# Designing a minibinder for a DUF3990 protein

The target is a bacterial DUF3990 domain-containing protein, possibly just one domain of it. Its site combines nonpolar helix surfaces with loops rich in lysine and arginine. The structures and binding effects here are predictions from a model, not measurements.

Target: MSESEDGFVLYHGSYCEVREPDLARCAKRKDFGQGFYLTTSKEQAESFLRTSIVKAIATGKIEEGQNFGYVSTFEFQPVGKLEMHVFKNADVDWLHCIAAHRKKKLFVDVEREMAKYDIIAGKIADDATNATLTAYLAGAFGTAGDQEADDFCIKRLLPNKLKDQYCFKTEAAIECLKFVRGEKIWLK

Starting binder, 90 residues: DEFEIDYDNYIGLMSKEEGQKFVDNLKKVLKEAKKVSGKSPKPLTLSVPSFSSDKDSGKMTKEELKEKLKEIGAKNVKIIESEDNEDYDR

Backbone model:
């Protein structure tokens, strides 16, 4: 009997429409490592457009006058052959994964382990979360990885407010994405 | 020793308001850590991504961010730039 899997919709916000994601052009130093990042929230994808456009102008990919970006919508059909890791909460495992990718030479075994997955999913850090993580990584709560430092950091996280993100890390994962539509969004 | 923070997680530094919000949140967190430990915060080394445009209206500049971070006790700030080969942010 064939397996039954539910698909769902994911969004990507960028200066350009992305029909076929190219892993070589994707983020290198993000919370879940290199990959194509999608969110379950269209509004959050829209919130990334300004930064994407500013960076694209600064690096010469588009002309300075462009004041629009795109939300690319994908249908994801999870298949049983992919190795997927889901951080259900902003807990110690989630914290260590983010820390390993944000800071060189911290938790290198975690970084190596996370690189084995096709897809990693978990909460997106917001502004308050980013400040807490910055202090944690700087050693303000003690040595990162010590229980006291980890517990202090986690206690200040508000996971129920955070949106989810999906990092598609391999070609096999990208092949499970079907482009549905691109939507031009004007910044103003 | 020194650590680096990927600029993508600091996209909230795009505007003066977003940058100030980050600084205010960091100040609050550092005060809470001092209260719990009873110790002065250690000098911090931060690597924060930035865009190289001092003329962007409404943007917090690299120098402005460094100055505000020094005011709250975050010393040894290192701002890193994104690698040129990135095309998508999120």
């Amino acid at each position: 009997m064939s397996e039954s899997e539910d698909g769902f919709v994911l969004y990507h916000g960028s200066y350009c429409e992305v029909r076929e994601p190219d892993l070589a052009r994707c983020a290198k130093r993000k919370d879940f490592g290199q990959g194509f990042y999608l969110t379950t929230s269209k509004e959050q994808a829209e919130s990334f457009l300004r930064t994407s456009i500013v960076k694209a102008i600064a690096t010469g990919k588009i002309e300075e006058g462009q004041n629009f970006g795109y939300v690319s919508t994908f249908e994801f059909q999870p298949v049983g052959k992919l190795e997927m890791h889901v951080f259900k909460n902003a807990d110690v495992d989630w914290l260590h994964c983010i820390a390993a990718h944000r800071k060189k030479k911290l938790f290198v075994d975690v970084e190596r382990e996370m690189a084995k997955y096709d897809i990693i999913a978990g909460k997106i850090a917001d502004d308050a979360t980013n400040a807490t993580l910055t202090a944690y990584l700087a050693g303000a709560f003690g040595t990162a990885g010590d229980q006291e430092a980890d517990d202090f950091c986690i206690k200040r996280l508000l996971p129920n407010k955070l949106k989810d993100q999906y990092c598609f890390k391999t070609e096999a994962a990208i092949e499970c994405l079907k482009f549905v539509r691109g939507e031009k969004i004007w910044l103003k | 020793d020194e650590f680096e923070i990927d600029y993508d997680n600091y996209i909230g530094l795009m505007s003066k308001e977003e940058g100030q919000k980050f600084v205010d949140n960091l100040k609050k967190v550092l005060k809470e850590a001092k209260k719990v430990s009873g110790k002065s915060p250690k000098p911090l080394t931060l690597s924060v991504p930035s865009f190289s445009s001092d003329k962007d209206s409404g943007k917090m500049t690299k120098e402005e961010l460094k100055e505000k971070l020094k005011e709250i006790g975050a010393k040894n700030v290192k701002i890193i730039e994104s690698e040129d080969n990135e095309d998508y942010d999120r």

Every edit is to the binder. Each mutant is built on and compared with the reference, the best design so far.

## The binder's loops and first helix

Does changing D to E at position 8 cost predicted affinity?

Result: No, it is preserved, and the reference stays. Loop residue D8 forms a salt bridge with target K55, whereas the longer E8 only grazes target K30. That bridge appears dispensable here.

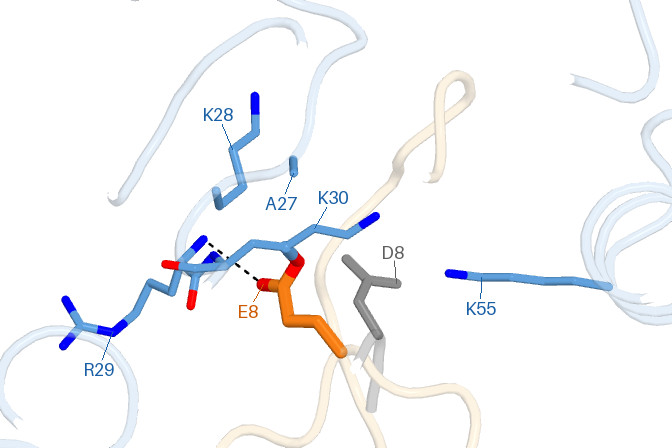
D to E at position 8 near target K30 and K55, with the old side chain gray, the new one orange and target residues blue. Only one of the repeated predictions is pictured each time, with dashes for its possible hydrogen bonds; only those that persist from model to model count as bonds in the text.

Do K to R at position 28, E to R at 83 and E to D at 86 compromise modelled binding?

Result: No, the mutant matches the reference, which is kept. In helix 1, R28 just brushes target A128, while loop position 83 makes no lasting contact either way. D86 rests on target A27 as E86 does, so the edited positions change little at the interface.

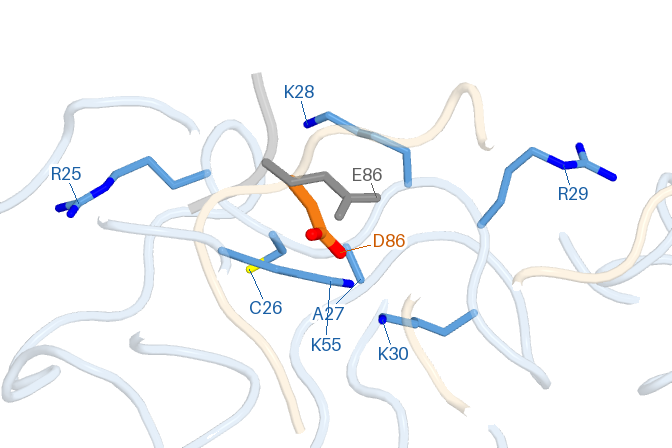
E to D at position 86 beside target R25 through K30 and K55.

Can you tell whether F to Y at position 3 weakens predicted binding?

Result: Binding is expected to stay intact, and the reference stands. Both rings lie against target K103 and A138, and tyrosine also reaches L137. This loop position seems to accept either aromatic.

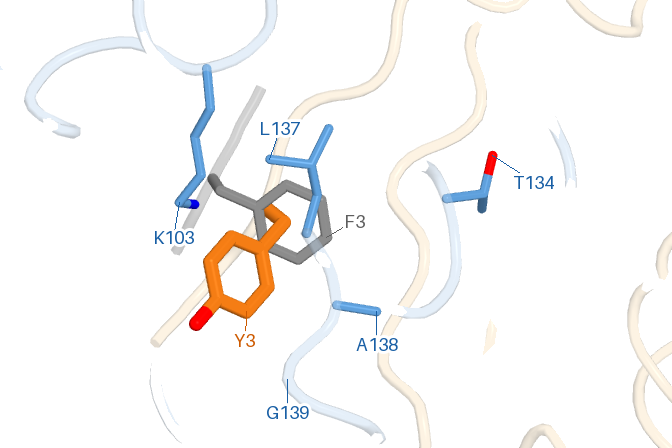
F to Y at position 3 near target K103, L137 and A138.

Does a mutant with N to Y at position 9, N to E at 25 and R to P at 90 lose computed affinity?

Result: No, it holds level and is not adopted. Y9 settles against target K55, and terminal P90 makes only glancing contacts. In helix 1, E25 trades target A128 for A131 and a salt bridge with R156. These new contacts bring no net gain.

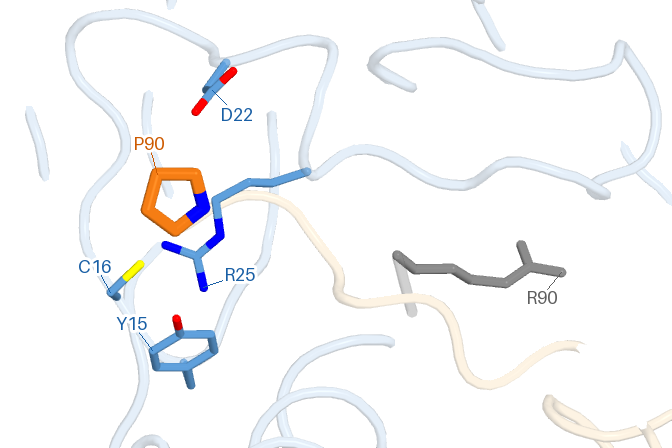
R to P at position 90 near target Y15, D22 and R25, with the old binder overlaid on the new pose.

## Helix 1 and the target's phenylalanines

Does A to Y at position 33 compromise predicted binding?

Result: No, it is a large improvement and becomes the reference. Both residues touch target F141 and F152, but a tyrosine ring can presumably cover much more of this nonpolar pair than a methyl group can. Binder K42 also gains a backbone hydrogen bond with target A140.

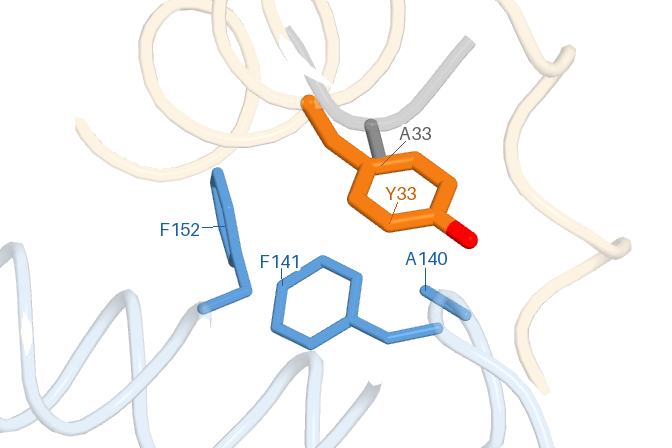
A to Y at position 33 beside target A140, F141 and F152.

## Loops around the site

Can you tell whether I to P at position 11, K to L at 70 and E to F at 86 hurt modelled binding?

Result: They strengthen it in the model, and all three carry forward. P11 skims target D127, and position 70, in helix 2, stays clear of the target. Position 86 gives up a salt bridge with target K55 and a hydrogen bond to the K28 backbone, and its new ring lies against C26 and A27. Nonpolar packing may suit that spot, but no edit is tested alone.

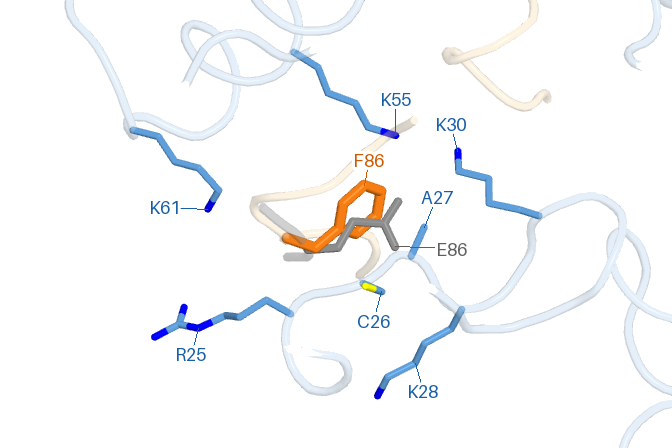
E to F at position 86 near target C26, A27, K28 and K55.

Does a mutant with E to A at position 4, L to A at 13 and F to M at 51 lose predicted affinity?

Result: No, it is unchanged, as is the reference. Position 4 loses its salt bridge with target R29, while the backbone of A13 gains a hydrogen bond to target R50. M51 takes over the ring's contacts with target A58 and T59, suggesting that a flexible nonpolar chain can serve there.

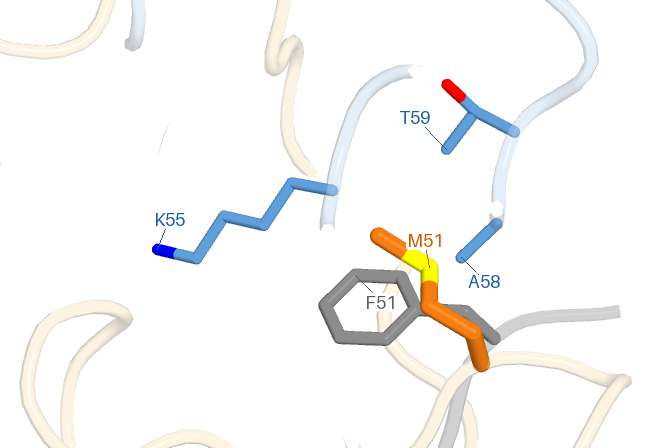
F to M at position 51 beside target K55, A58 and T59.

Does K to E at position 42 compromise computed binding?

Result: No, it equals the reference, which stays. Contact with target G142 goes, but the packing and backbone hydrogen bond with A140 remain. That bond needs no particular side chain, which probably explains why reversing the charge is tolerated.

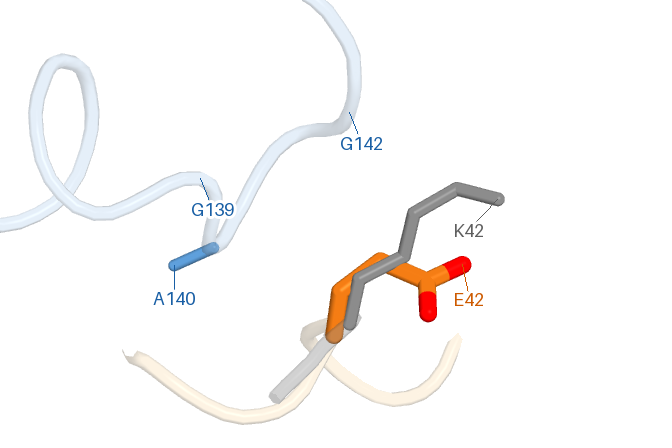
K to E at position 42 beside target G139, A140 and G142.

Can you tell whether P to A at position 41 weakens predicted binding?

Result: It comes out about the same and is not kept. Proline only grazes target A140, and alanine sits more firmly against it. The loop apparently does not need proline's rigidity.

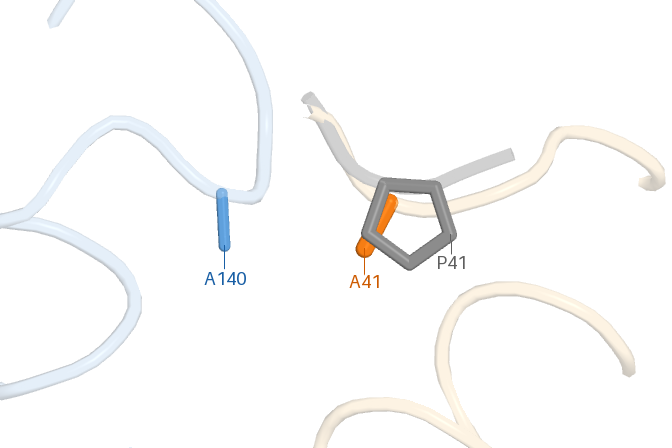
P to A at position 41 beside target A140.

## Helix 1 and the loops on either side

Does a mutant with N to P at position 9, Y to I at 33, K to D at 39 and Y to A at 88 lose predicted affinity?

Result: Yes, a great deal, and it is dropped. The model finds no reliable bound arrangement. In the reference, binder N9 touches target R102, Y33 covers the phenylalanines, K39 pairs with E148, and Y88 nestles among V18, D22, R25, C26 and F36. Removing two rings and reversing a paired charge could each hurt, but their shares cannot be separated.

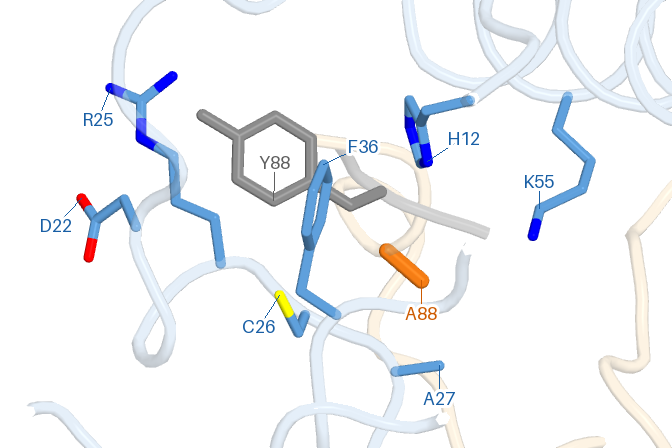
Y to A at position 88 near target D22, R25, C26 and F36.

Do D to G at position 1, Y to F at 33, V to G at 36 and L to Q at 46 compromise modelled binding?

Result: Yes, and the reference stays. The binder shifts, though F33 still meets target F141 and F152, and position 1 remains marginal. G36 loses valine's contact with target F152, and polar Q46, in strand 1, loses leucine's contact with A138. Lost nonpolar packing is a plausible cause, and glycine may also loosen the helix.

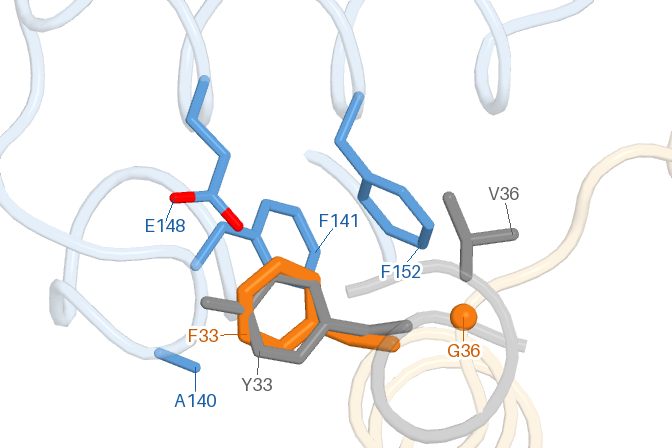
Y to F at position 33 and V to G at 36 near target F141, E148 and F152.

Can you tell whether K to E at position 28, V to A at 29, T to I at 45 and D to K at 54 hurt predicted binding?

Result: They improve the prediction, and this mutant becomes the reference. E28 lightly touches the oppositely charged target R156. Position 29 leaves target A131, T132 and F141 for R156, while binder F22 and L26 gain contact with A131. I45 keeps the backbone hydrogen bond to target A138, and K54 lets go of target A58. A smaller residue at 29 may let the helix settle better, though its effect is not isolated.

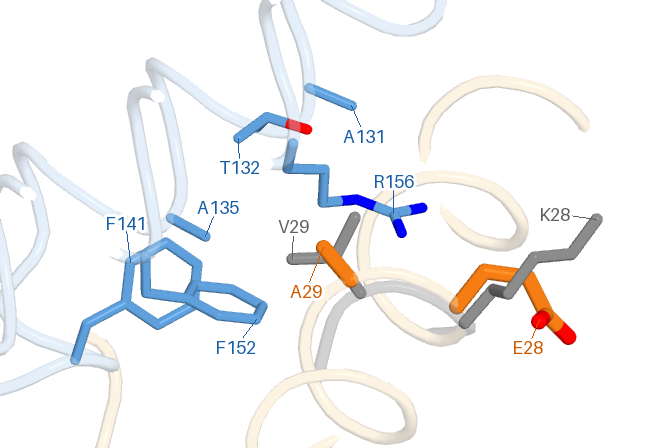
V to A at position 29 and K to E at 28 near target A131, T132, F141 and R156.

Does changing Y to P at position 33 cost predicted affinity?

Result: Yes, heavily, so tyrosine stays. No dependable bound structure emerges. Proline removes the aromatic ring from target F141 and F152 and, lacking a backbone NH, probably disrupts helix 1 too.

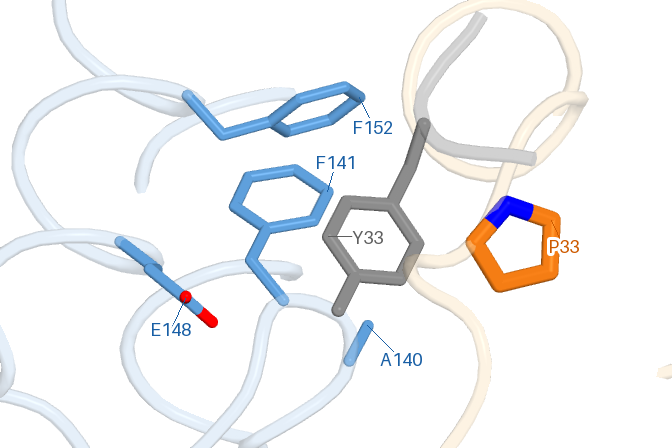
Y to P at position 33 near target F141 and F152.

Do F to L at position 3, A to V at 29, L to I at 30 and K to T at 42 compromise computed binding?

Result: Yes, severely, and none is kept. L3 loses the ring's contacts with target R102 and T134 while gaining A138, and I30 loses leucine's light contacts. T42 keeps its bond to target A140, but the one between binder I45 and target A138 disappears. V29 again reaches target A131, T132 and F141, and may crowd the helix, but the contacts single out no cause.

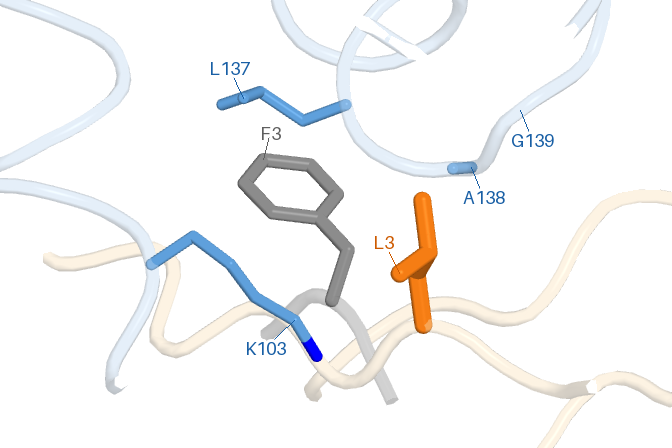
F to L at position 3 near target K103, L137 and A138, with the old binder overlaid on the new pose.

Can you tell whether L to R at position 13, Y to F at 33, L to F at 46 and D to S at 89 weaken predicted binding?

Result: They do, by a wide margin, and the reference stands. R13 loosens leucine's packing on target V54 and K55, while F33 and F46 keep their partners. S89 swaps salt bridges with target K30 and K55 for a hydrogen bond to K30. Adding positive charge and removing negative charge beside these lysines may be costly. Both mutants with F33 fare worse, but neither isolates the missing hydroxyl.

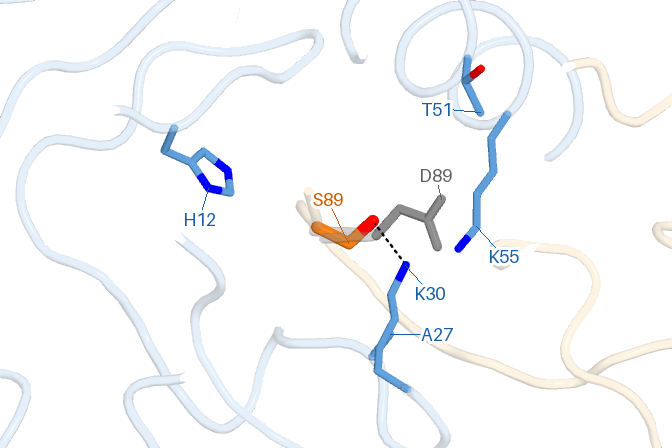
D to S at position 89 near target K30 and K55.

## What this target wants

The best design is the mutant with E28, A29, I45 and K54, which also inherits Y33, P11, L70 and F86. It is predicted to bind far better than the start, with a confidently modelled interface.

Final binder: DEFEIDYDNYPGLMSKEEGQKFVDNLKEALKEYKKVSGKSPKPLILSVPSFSSKKDSGKMTKEELKEKLLEIGAKNVKIIESEDNFDYDR

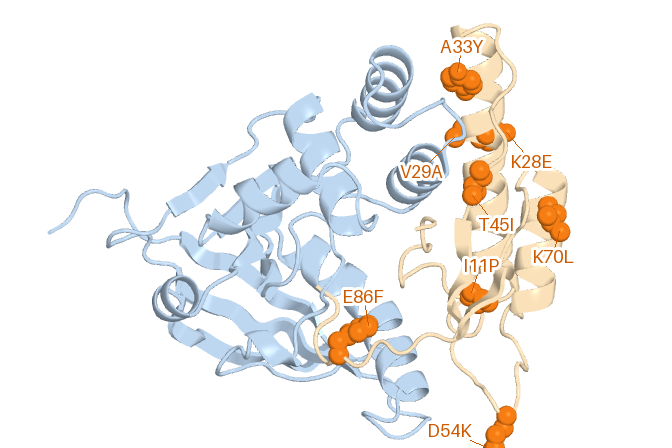
The final complex, with the target pale blue, the binder pale orange and side chains that differ from the start as orange spheres.

The predictions most clearly favor tyrosine at binder position 33, against target F141 and F152. Around it, the best design places nonpolar F22, L26, V36, L44 and L46 along the target surface from A131 to F152. Alanine may be preferable at 29. Positions 42 and 45 supply backbone hydrogen bonds to target A140 and A138, and 42 accepts either charge.

Elsewhere, the favored design has an aromatic at 3 against target K103 and L137, F86 on target A27, and Y88 among target V18, R25 and F36. Acidic D87 and D89 meet target R25, K30 and K55, while basic K39 meets target E148.

The predictions argue against proline or alanine at 33. More tentatively, since these edits only come in groups, they disfavor stripping the side chains at 36 or 88, making 46 polar, reversing the charge at 39, or making the binder more positive beside target K30 and K55.